The target is a leucine-rich repeat-containing protein from *Legionella sainthelensi*, possibly one domain of it. The structures described here, and every verdict on binding, came out of computation; nothing was measured at the bench.

Target sequence: MQSLRNMSGEEITQAFATIPQGVSALDIGWNALGEISGAELAQAFATMPQGITTLDLSRNSLGEKSGAELAQALVVLPQGVTTLDLRNNQFEKKSTDELTLIFEAIPQHLACVTLTVQELNQMSTVSLRLLSQLLSHQRQEPDKFAVRASLPCCNESL

The binder is a minibinder of 64 residues, with one long helix followed by strands.

Starting design: MSKKRLELIKELIKLAEKNGFKASDLKKTGDKDVLVFESNDDDGDEESLKFYFEDDEADIYFIN

The two are predicted to dock like this:
């Protein structure tokens, strides 16, 4: 997919509307999506193919939005999404209350959320346990878990 | 074991320590793709923190 950086919310919505309906895996990481409003992002998400199961939202500065504003967009995600990559969106800076709003908005059948291990280590104990509980509670197979840790992308220049 | 997995393990041990697990809580499983911390203290809450490795990523599981 072409880069969405510097696009308006309307341009992003139009770009999402052109995604073929058979697409099940969408990588829209590193697109500055935190720079448009939650309402604009919700509009764009509403045009995505409903068959998407794997979604990469990494590196979009989504943490710049309040939990409530981001939740407004996340509730619109395709209900088939089971794997969501949220790495490097500054969520470690959010309060437990905001993280609750964010993770309650994500599709209920979510099987995996990916964060960097550094982000997980910067979250409060309360936030980490809440995240684990929310994702486990929404699943019938709790032994398959909810949170995946990874190292940051190794492509960053020093 | 890869260098990236070793780095991830070091960070996951820090995560376990932040969440109240001690090095002595680490259980020997015999499986190189699994790390388990179990707390069996007498404070009334039995809990474990499990890491299941897949390549250089790990699935994290809190069991309370």

Two parts of the starting design touch the target. On helix 1, the binder's Leu8, Glu11, Leu12 and Leu15 lie over the target's Val117, Leu120, Asn121 and Leu128, while its Glu7 and Leu8 reach Leu151. On strand 3, the binder's Ala58 and Ile60 pair backbone to backbone with the target's Ala149 and Val147. Around that strand, acidic binder residues face basic target ones: Glu47 meets Arg129, and Glu54, Glu57 and Asp59 meet Arg148. Each step below is compared with the running best at that point.

## Step 1: E11V + E47L + Y61H

Together these swaps were predicted to be strongly deleterious, and the starting design stayed the running best. In it, Glu11 on the helix hydrogen-bonds to the target's Asn121, Glu47 on strand 2 forms a salt bridge with Arg129, and Tyr61 on strand 3 lies against Pro142, Asp143 and Phe145. The model gave no trustworthy placement for the variant, so its new contacts can't be read. A likely factor is that valine and leucine cannot replace the glutamates' charge and polarity.

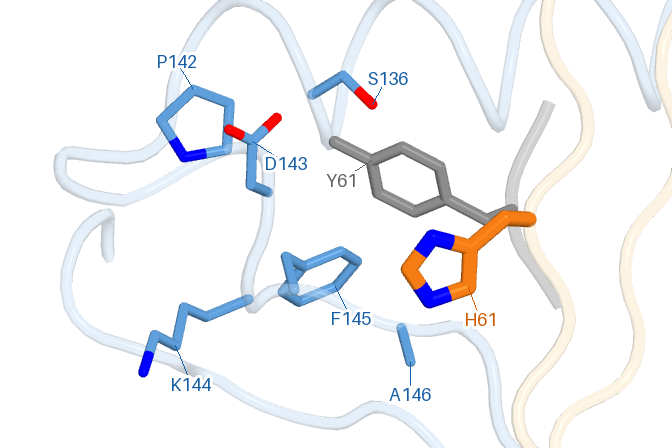
Close-up of Y61H, with the old side chain in gray, the new one in orange and target residues in blue, including Pro142, Asp143 and Phe145. Here and below, any dashes link polar atoms that lie close in one sampled model; only those that persist from model to model count as bonds in the text.

## Step 2: K4Q + K18A

Predicted binding was about unchanged, so neither swap was carried forward. Lys4, near the start of the helix, only grazed the target's Leu151 and Cys154, and Gln4 did little more. Lys18, further along, had packed on Asn121 and hydrogen-bonded to its backbone; Ala18 made no steady contact. Perhaps the lysine's contacts, at a polar spot, were worth little overall.

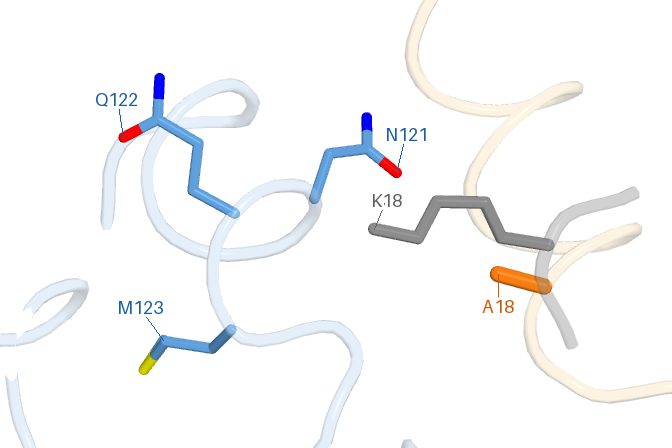
Close-up of K18A beside the target's Asn121, Gln122 and Met123.

## Step 3: K4R + E57F + F62L

Predicted binding improved, and all three swaps joined the running best. On strand 3, Glu57 had a salt bridge with the target's Arg148 and also touched Ser150. Phe57 gave up the salt bridge but covered Arg87, Thr114, Arg148 and Ser150. Arg4 now packed on Leu151, while Leu62 kept Arg129 and exchanged Leu128 for Ser132. The broader cover from a large aromatic ring at 57 may have helped, though the swaps were not tested apart.

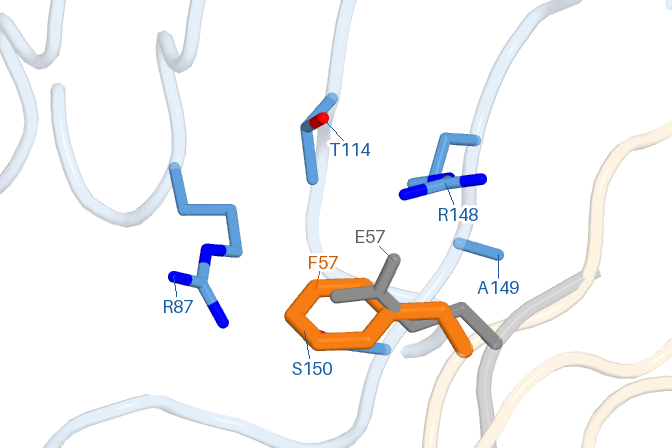
Close-up of E57F against the target's Arg87, Thr114, Arg148 and Ser150.

## Step 4: L49I + I60S

This pair was predicted to be far worse, leaving the running best as it was. Leu49 on strand 2 only brushed the target's Leu128. Ile60 on strand 3 did more, packing on Leu128 and Val147 while its backbone paired with Val147. No reliable pose emerged for the variant. Serine is small and polar, so it probably left the nonpolar surface at Leu128 and Val147 poorly covered.

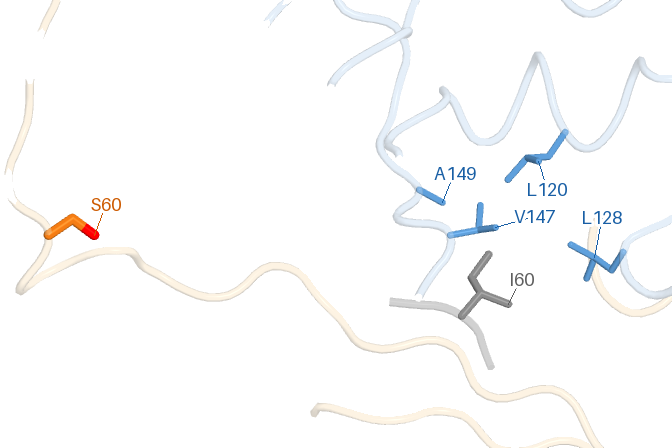
Close-up of I60S, laid onto the earlier design's pose, near the target's Leu128 and Val147.

## Step 5: E7P + L49K

Here too, predicted binding was much weaker, and the swaps were dropped. Glu7 sits on the helix and packed on the target's Leu151; Leu49 made only its slight contact with Leu128. Again the variant could not be placed with confidence. Proline often disrupts a helix when it falls within one, which may be the reason, although Lys49 also put a charge near a leucine.

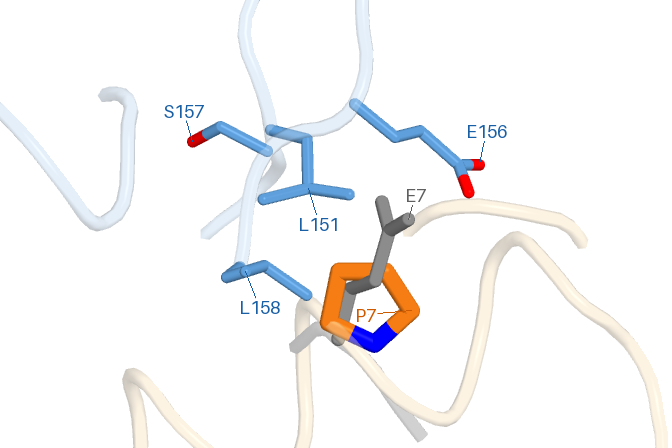
Close-up of E7P near the target's Leu151 and Leu158.

## Step 6: K14H + L15F

The two helix swaps together were predicted to be deleterious, so the running best stood. Position 14 stayed at the edge of the target's Asn121 with either residue. Phe15 kept every contact listed for Leu15: packing on Leu120, Asn121 and Leu128, plus the backbone hydrogen bond to Asn121. The losses were next door, where Lys18 no longer hydrogen-bonded to the backbone of Leu120 and Asn19 came off Leu128. The bulkier ring may have crowded its neighbors.

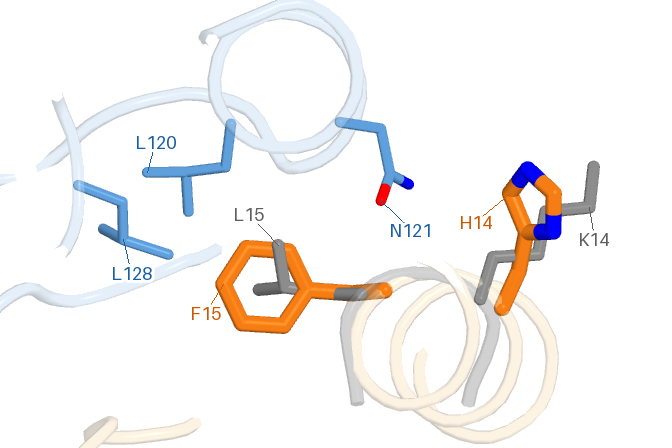
Close-up of L15F and K14H beside the target's Leu120, Asn121 and Leu128.

## Step 7: A58H + I60L

Predicted binding was far weaker with these two strand 3 swaps, and neither was kept. Ala58 pairs through its backbone with the target's Ala149, and Ile60 pairs with Val147 while packing on Val147 and Leu128. The variant had no dependable pose. Histidine is much larger than alanine, so it may not have fitted where the two strands meet; the part played by Leu60 is unclear.

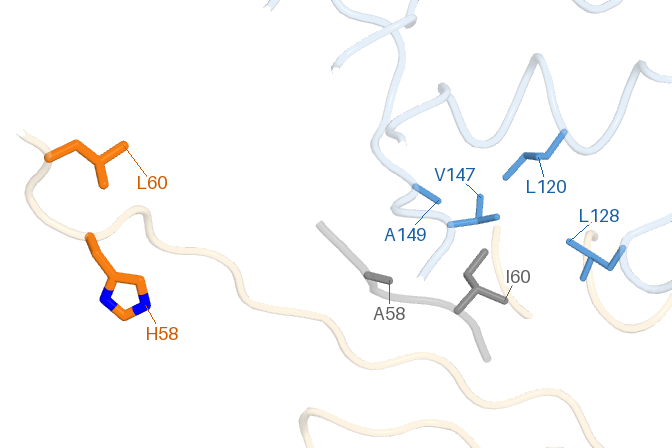
Close-up of I60L and A58H, laid onto the earlier design's pose, near the target's Leu128, Val147 and Ala149.

## Step 8: E7W + F21D + D59M

The trio was predicted to be much worse than the running best, which did not change. Trp7 actually touched more of the target than Glu7 had, adding Pro152 and Leu158 to Leu151. Met59 lost Asp59's salt bridge with Arg148 but packed on Cys112, Ala146 and Arg148. Asp21, in a loop, lost Phe21's light touch on Arg129, and Leu8 came away from Leu151. The contacts don't single out a cause, but they do show that more nonpolar contact is not enough by itself.

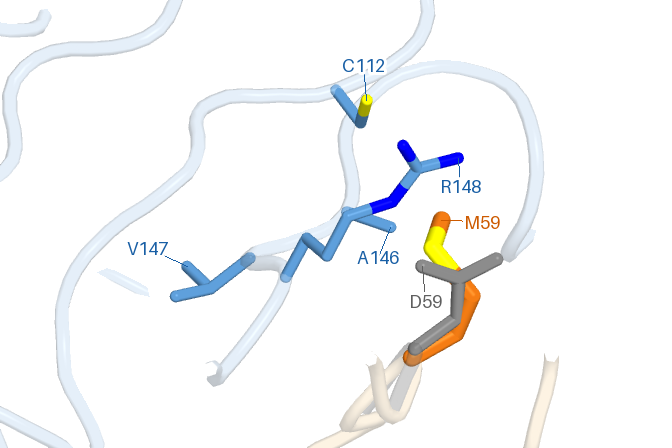
Close-up of D59M among the target's Cys112, Ala146 and Arg148.

## Step 9: R4P + L8F + K18D

This combination came out roughly neutral in predicted binding and was not adopted. Phe8 kept Leu8's contacts with the target's Val117, Ser150 and Leu151 and added Ala149. Pro4 had a weaker hold on Leu151 than Arg4, and Glu7 lost that residue altogether. Asp18 gave up Lys18's hydrogen bonds to the backbone of Leu120, Asn121 and Met123. Gains at 8 may have offset losses elsewhere.

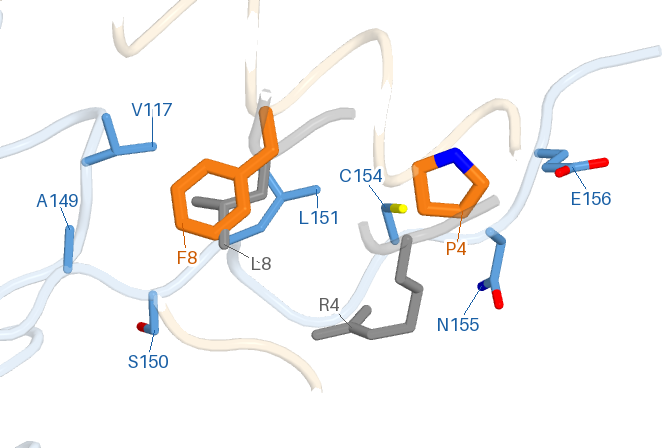
Close-up of L8F and R4P near the target's Val117, Ala149, Ser150 and Leu151.

## Step 10: E7L + L8F

Predicted binding was stronger, and both swaps entered the running best. Leu7 packed on the target's Leu151, as Glu7 had, but without a charge. Phe8 again covered Val117, Ala149, Ser150 and Leu151. Lys18 lost its hydrogen bond to the backbone of Asn121. A likely reason for the gain is that two nonpolar side chains suit this largely nonpolar patch, though the shares of 7 and 8 can't be separated.

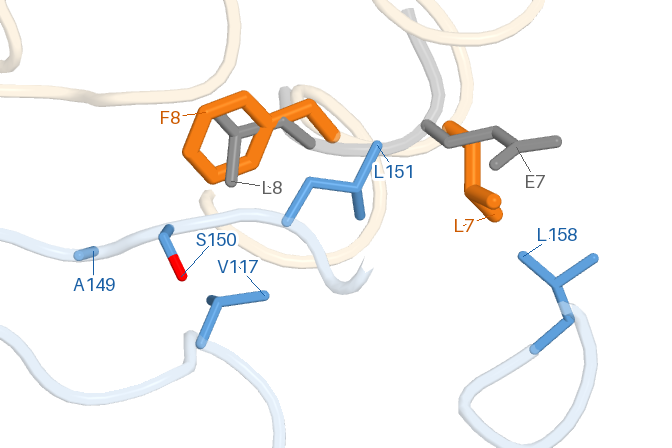
Close-up of L8F and E7L against the target's Val117, Ala149, Ser150 and Leu151.

## Step 11: E54L + A58L

The pair was predicted to be highly deleterious, and the running best was retained. Leu54 on strand 2 lost Glu54's salt bridge with the target's Arg148. Leu58 kept the backbone pairing with Ala149 and packed on it as well. Meanwhile, on the helix, Arg4 and Leu7 came off Leu151 and Phe8 came off Ala149. The added bulk at 58 may have disturbed the helix's fit.

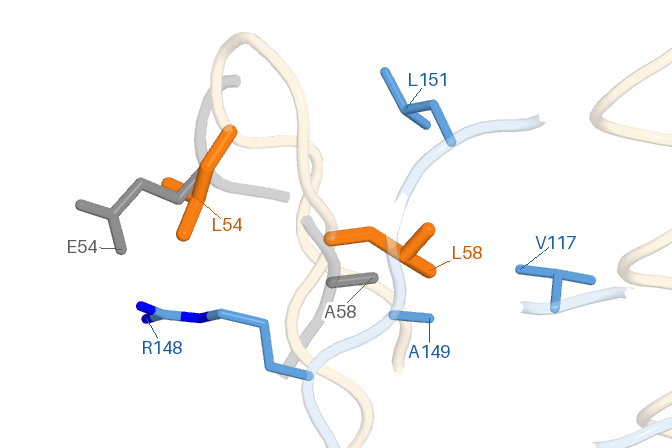
Close-up of A58L and E54L near the target's Arg148, Ala149 and Leu151.

## Step 12: F8Y + F57Y + Y61L

Predicted binding was reduced, so the swaps went no further. Tyr8 touched only the target's Leu151, where Phe8 had also covered Val117, Ala149 and Ser150. Tyr57 kept Arg148 but lost Arg87, Thr114 and Ser150. Leu61 moved from Lys144 to Pro142, Asp143 and Phe145. The hydroxyl groups that tyrosine adds may sit poorly in these contacts, though Leu61 could also have contributed.

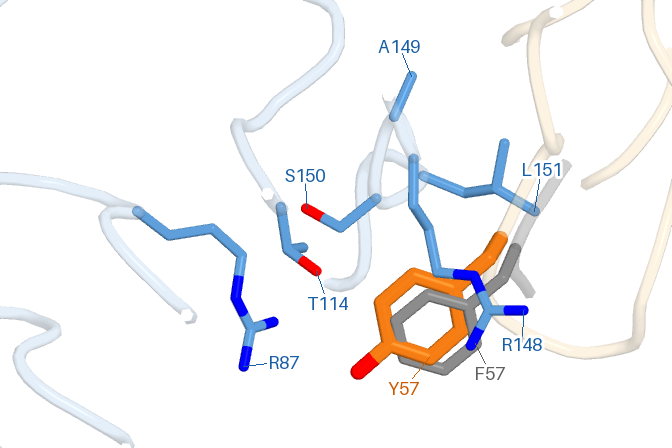
Close-up of F57Y near the target's Arg87, Thr114, Arg148 and Ser150.

## Step 13: L6R + Y52K + D59N

These swaps were predicted to be beneficial as a group, and all were carried forward. Positions 6 and 52 had no steady target contact before or after. Asn59 lost Asp59's salt bridge with the target's Arg148 and packed on Phe145 instead. Glu54's salt bridge with Arg148 went too, while Arg4 gained a hydrogen bond to the backbone of Leu151. Removing a charge beside Phe145 might have helped, but the contacts leave much of the gain unexplained.

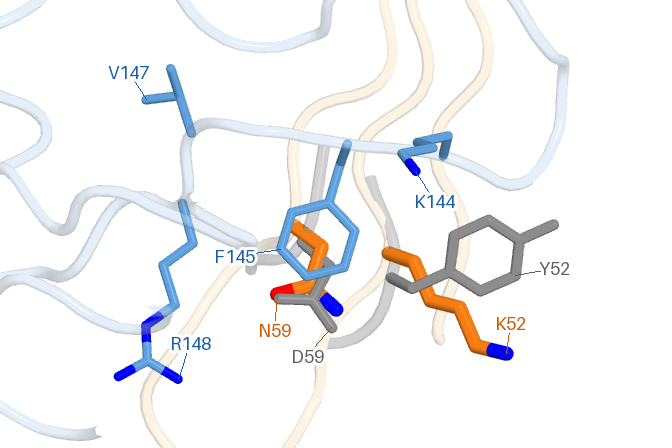
Close-up of D59N and Y52K near the target's Phe145 and Arg148.

## Step 14: L7Y + F8W + K14V

Predicted binding barely changed, and the running best was kept. Tyr7 packed on the target's Pro152 and Leu158, where Leu7 had lightly touched Leu151. Trp8 held Leu151 and gained Pro152, including a hydrogen bond to its backbone, but lost Val117, Ala149 and Ser150. Arg4 lost its contacts with Leu151 and Pro152. The new aromatic contacts may simply have balanced those losses.

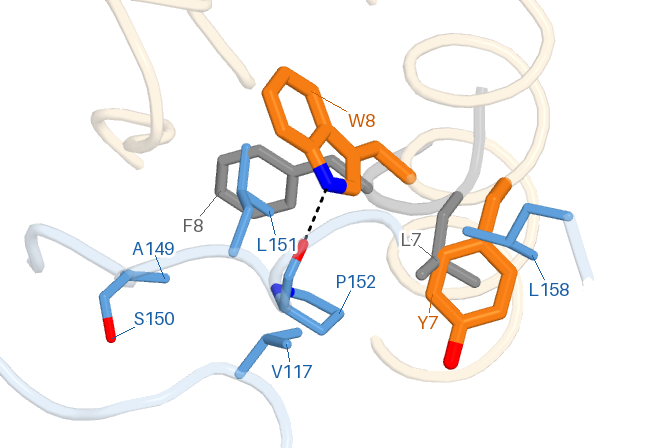
Close-up of F8W and L7Y near the target's Val117, Leu151, Pro152 and Leu158.

## Step 15: F57W + I60M + N64D

Taken together, these were predicted to bind far more weakly, so none was adopted. Trp57 kept Phe57's contacts with the target's Thr114, Arg148 and Ser150 and added Arg87. Met60 kept its backbone pairing with Val147 but lost Leu128. Asp64, in the tail, lost Asn64's hydrogen bond to Arg129, and Asn59 came off Phe145. The lost nonpolar contact at Leu128 may have mattered, but no swap was isolated.

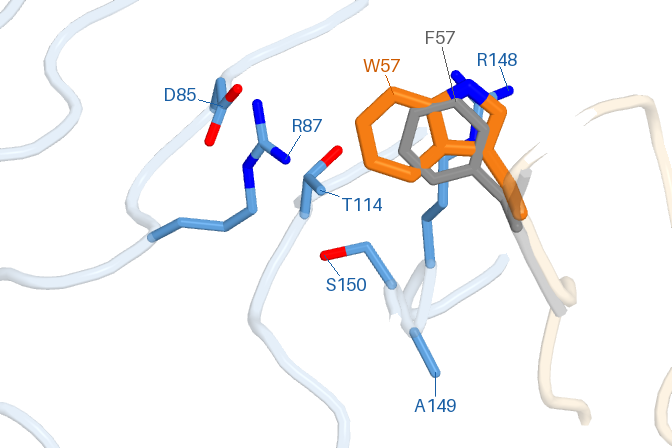
Close-up of F57W near the target's Arg87, Thr114, Arg148 and Ser150.

## Step 16: K18N + A58E + N64E

The prediction was again far worse, and the running best was unchanged. Lys18 packed on the target's Asn121, Ala58 paired through its backbone with Ala149, and Asn64 hydrogen-bonded to Arg129. No credible pose was found for the variant. Glu58 is a plausible culprit, being both larger than alanine and charged, but Asn18 and Glu64 came with it.

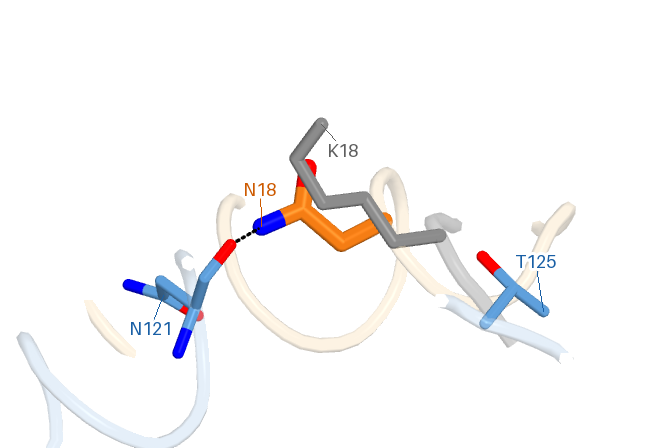
Close-up of K18N near the target's Asn121 and Thr125.

## The final design

The best design overall was the one from step 13, carrying K4R + L6R + E7L + L8F + Y52K + E57F + D59N + F62L. Its predicted binding is far stronger than the starting design's.

Final design: MSKRRRLFIKELIKLAEKNGFKASDLKKTGDKDVLVFESNDDDGDEESLKFKFEDDFANIYLIN

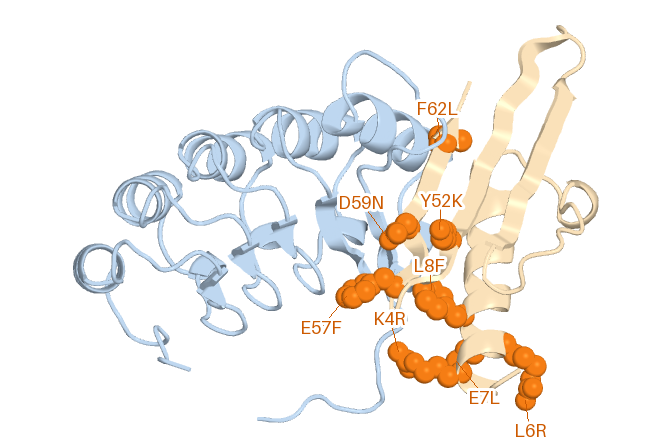
The whole final complex, with the target in pale blue, the binder in pale orange and the side chains that differ from the start as orange spheres.

## What this target wants from a binder

The predictions favor a nonpolar helix face. Leu15 suits the target's Leu120 and Leu128, and Phe8 suits the patch from Val117 to Leu151. Leucine at 7 came with a gain, while tyrosine there was part of a neutral set. Arg4 appeared in a better set and later reached the backbone of Leu151 and Pro152.

On strand 3, they favor keeping Ala58 small and Ile60 unchanged, because every set that altered either was far worse. Phe57 looks best against Thr114, Arg148 and Ser150; the sets with tyrosine or tryptophan there fared worse.

Polar partners matter at the edges: Glu11 for Asn121, and Glu47 and Asn64 for Arg129. Sets that replaced them did badly, though never in isolation. The salt bridges to Arg148 seem less essential, since predicted binding improved even as they were lost. Position 18 looks tolerant of alanine or aspartate.

What to avoid is bulk or charge at 58, a small polar residue at 60, proline at 7, and extra contact bought by disturbing the neighbors.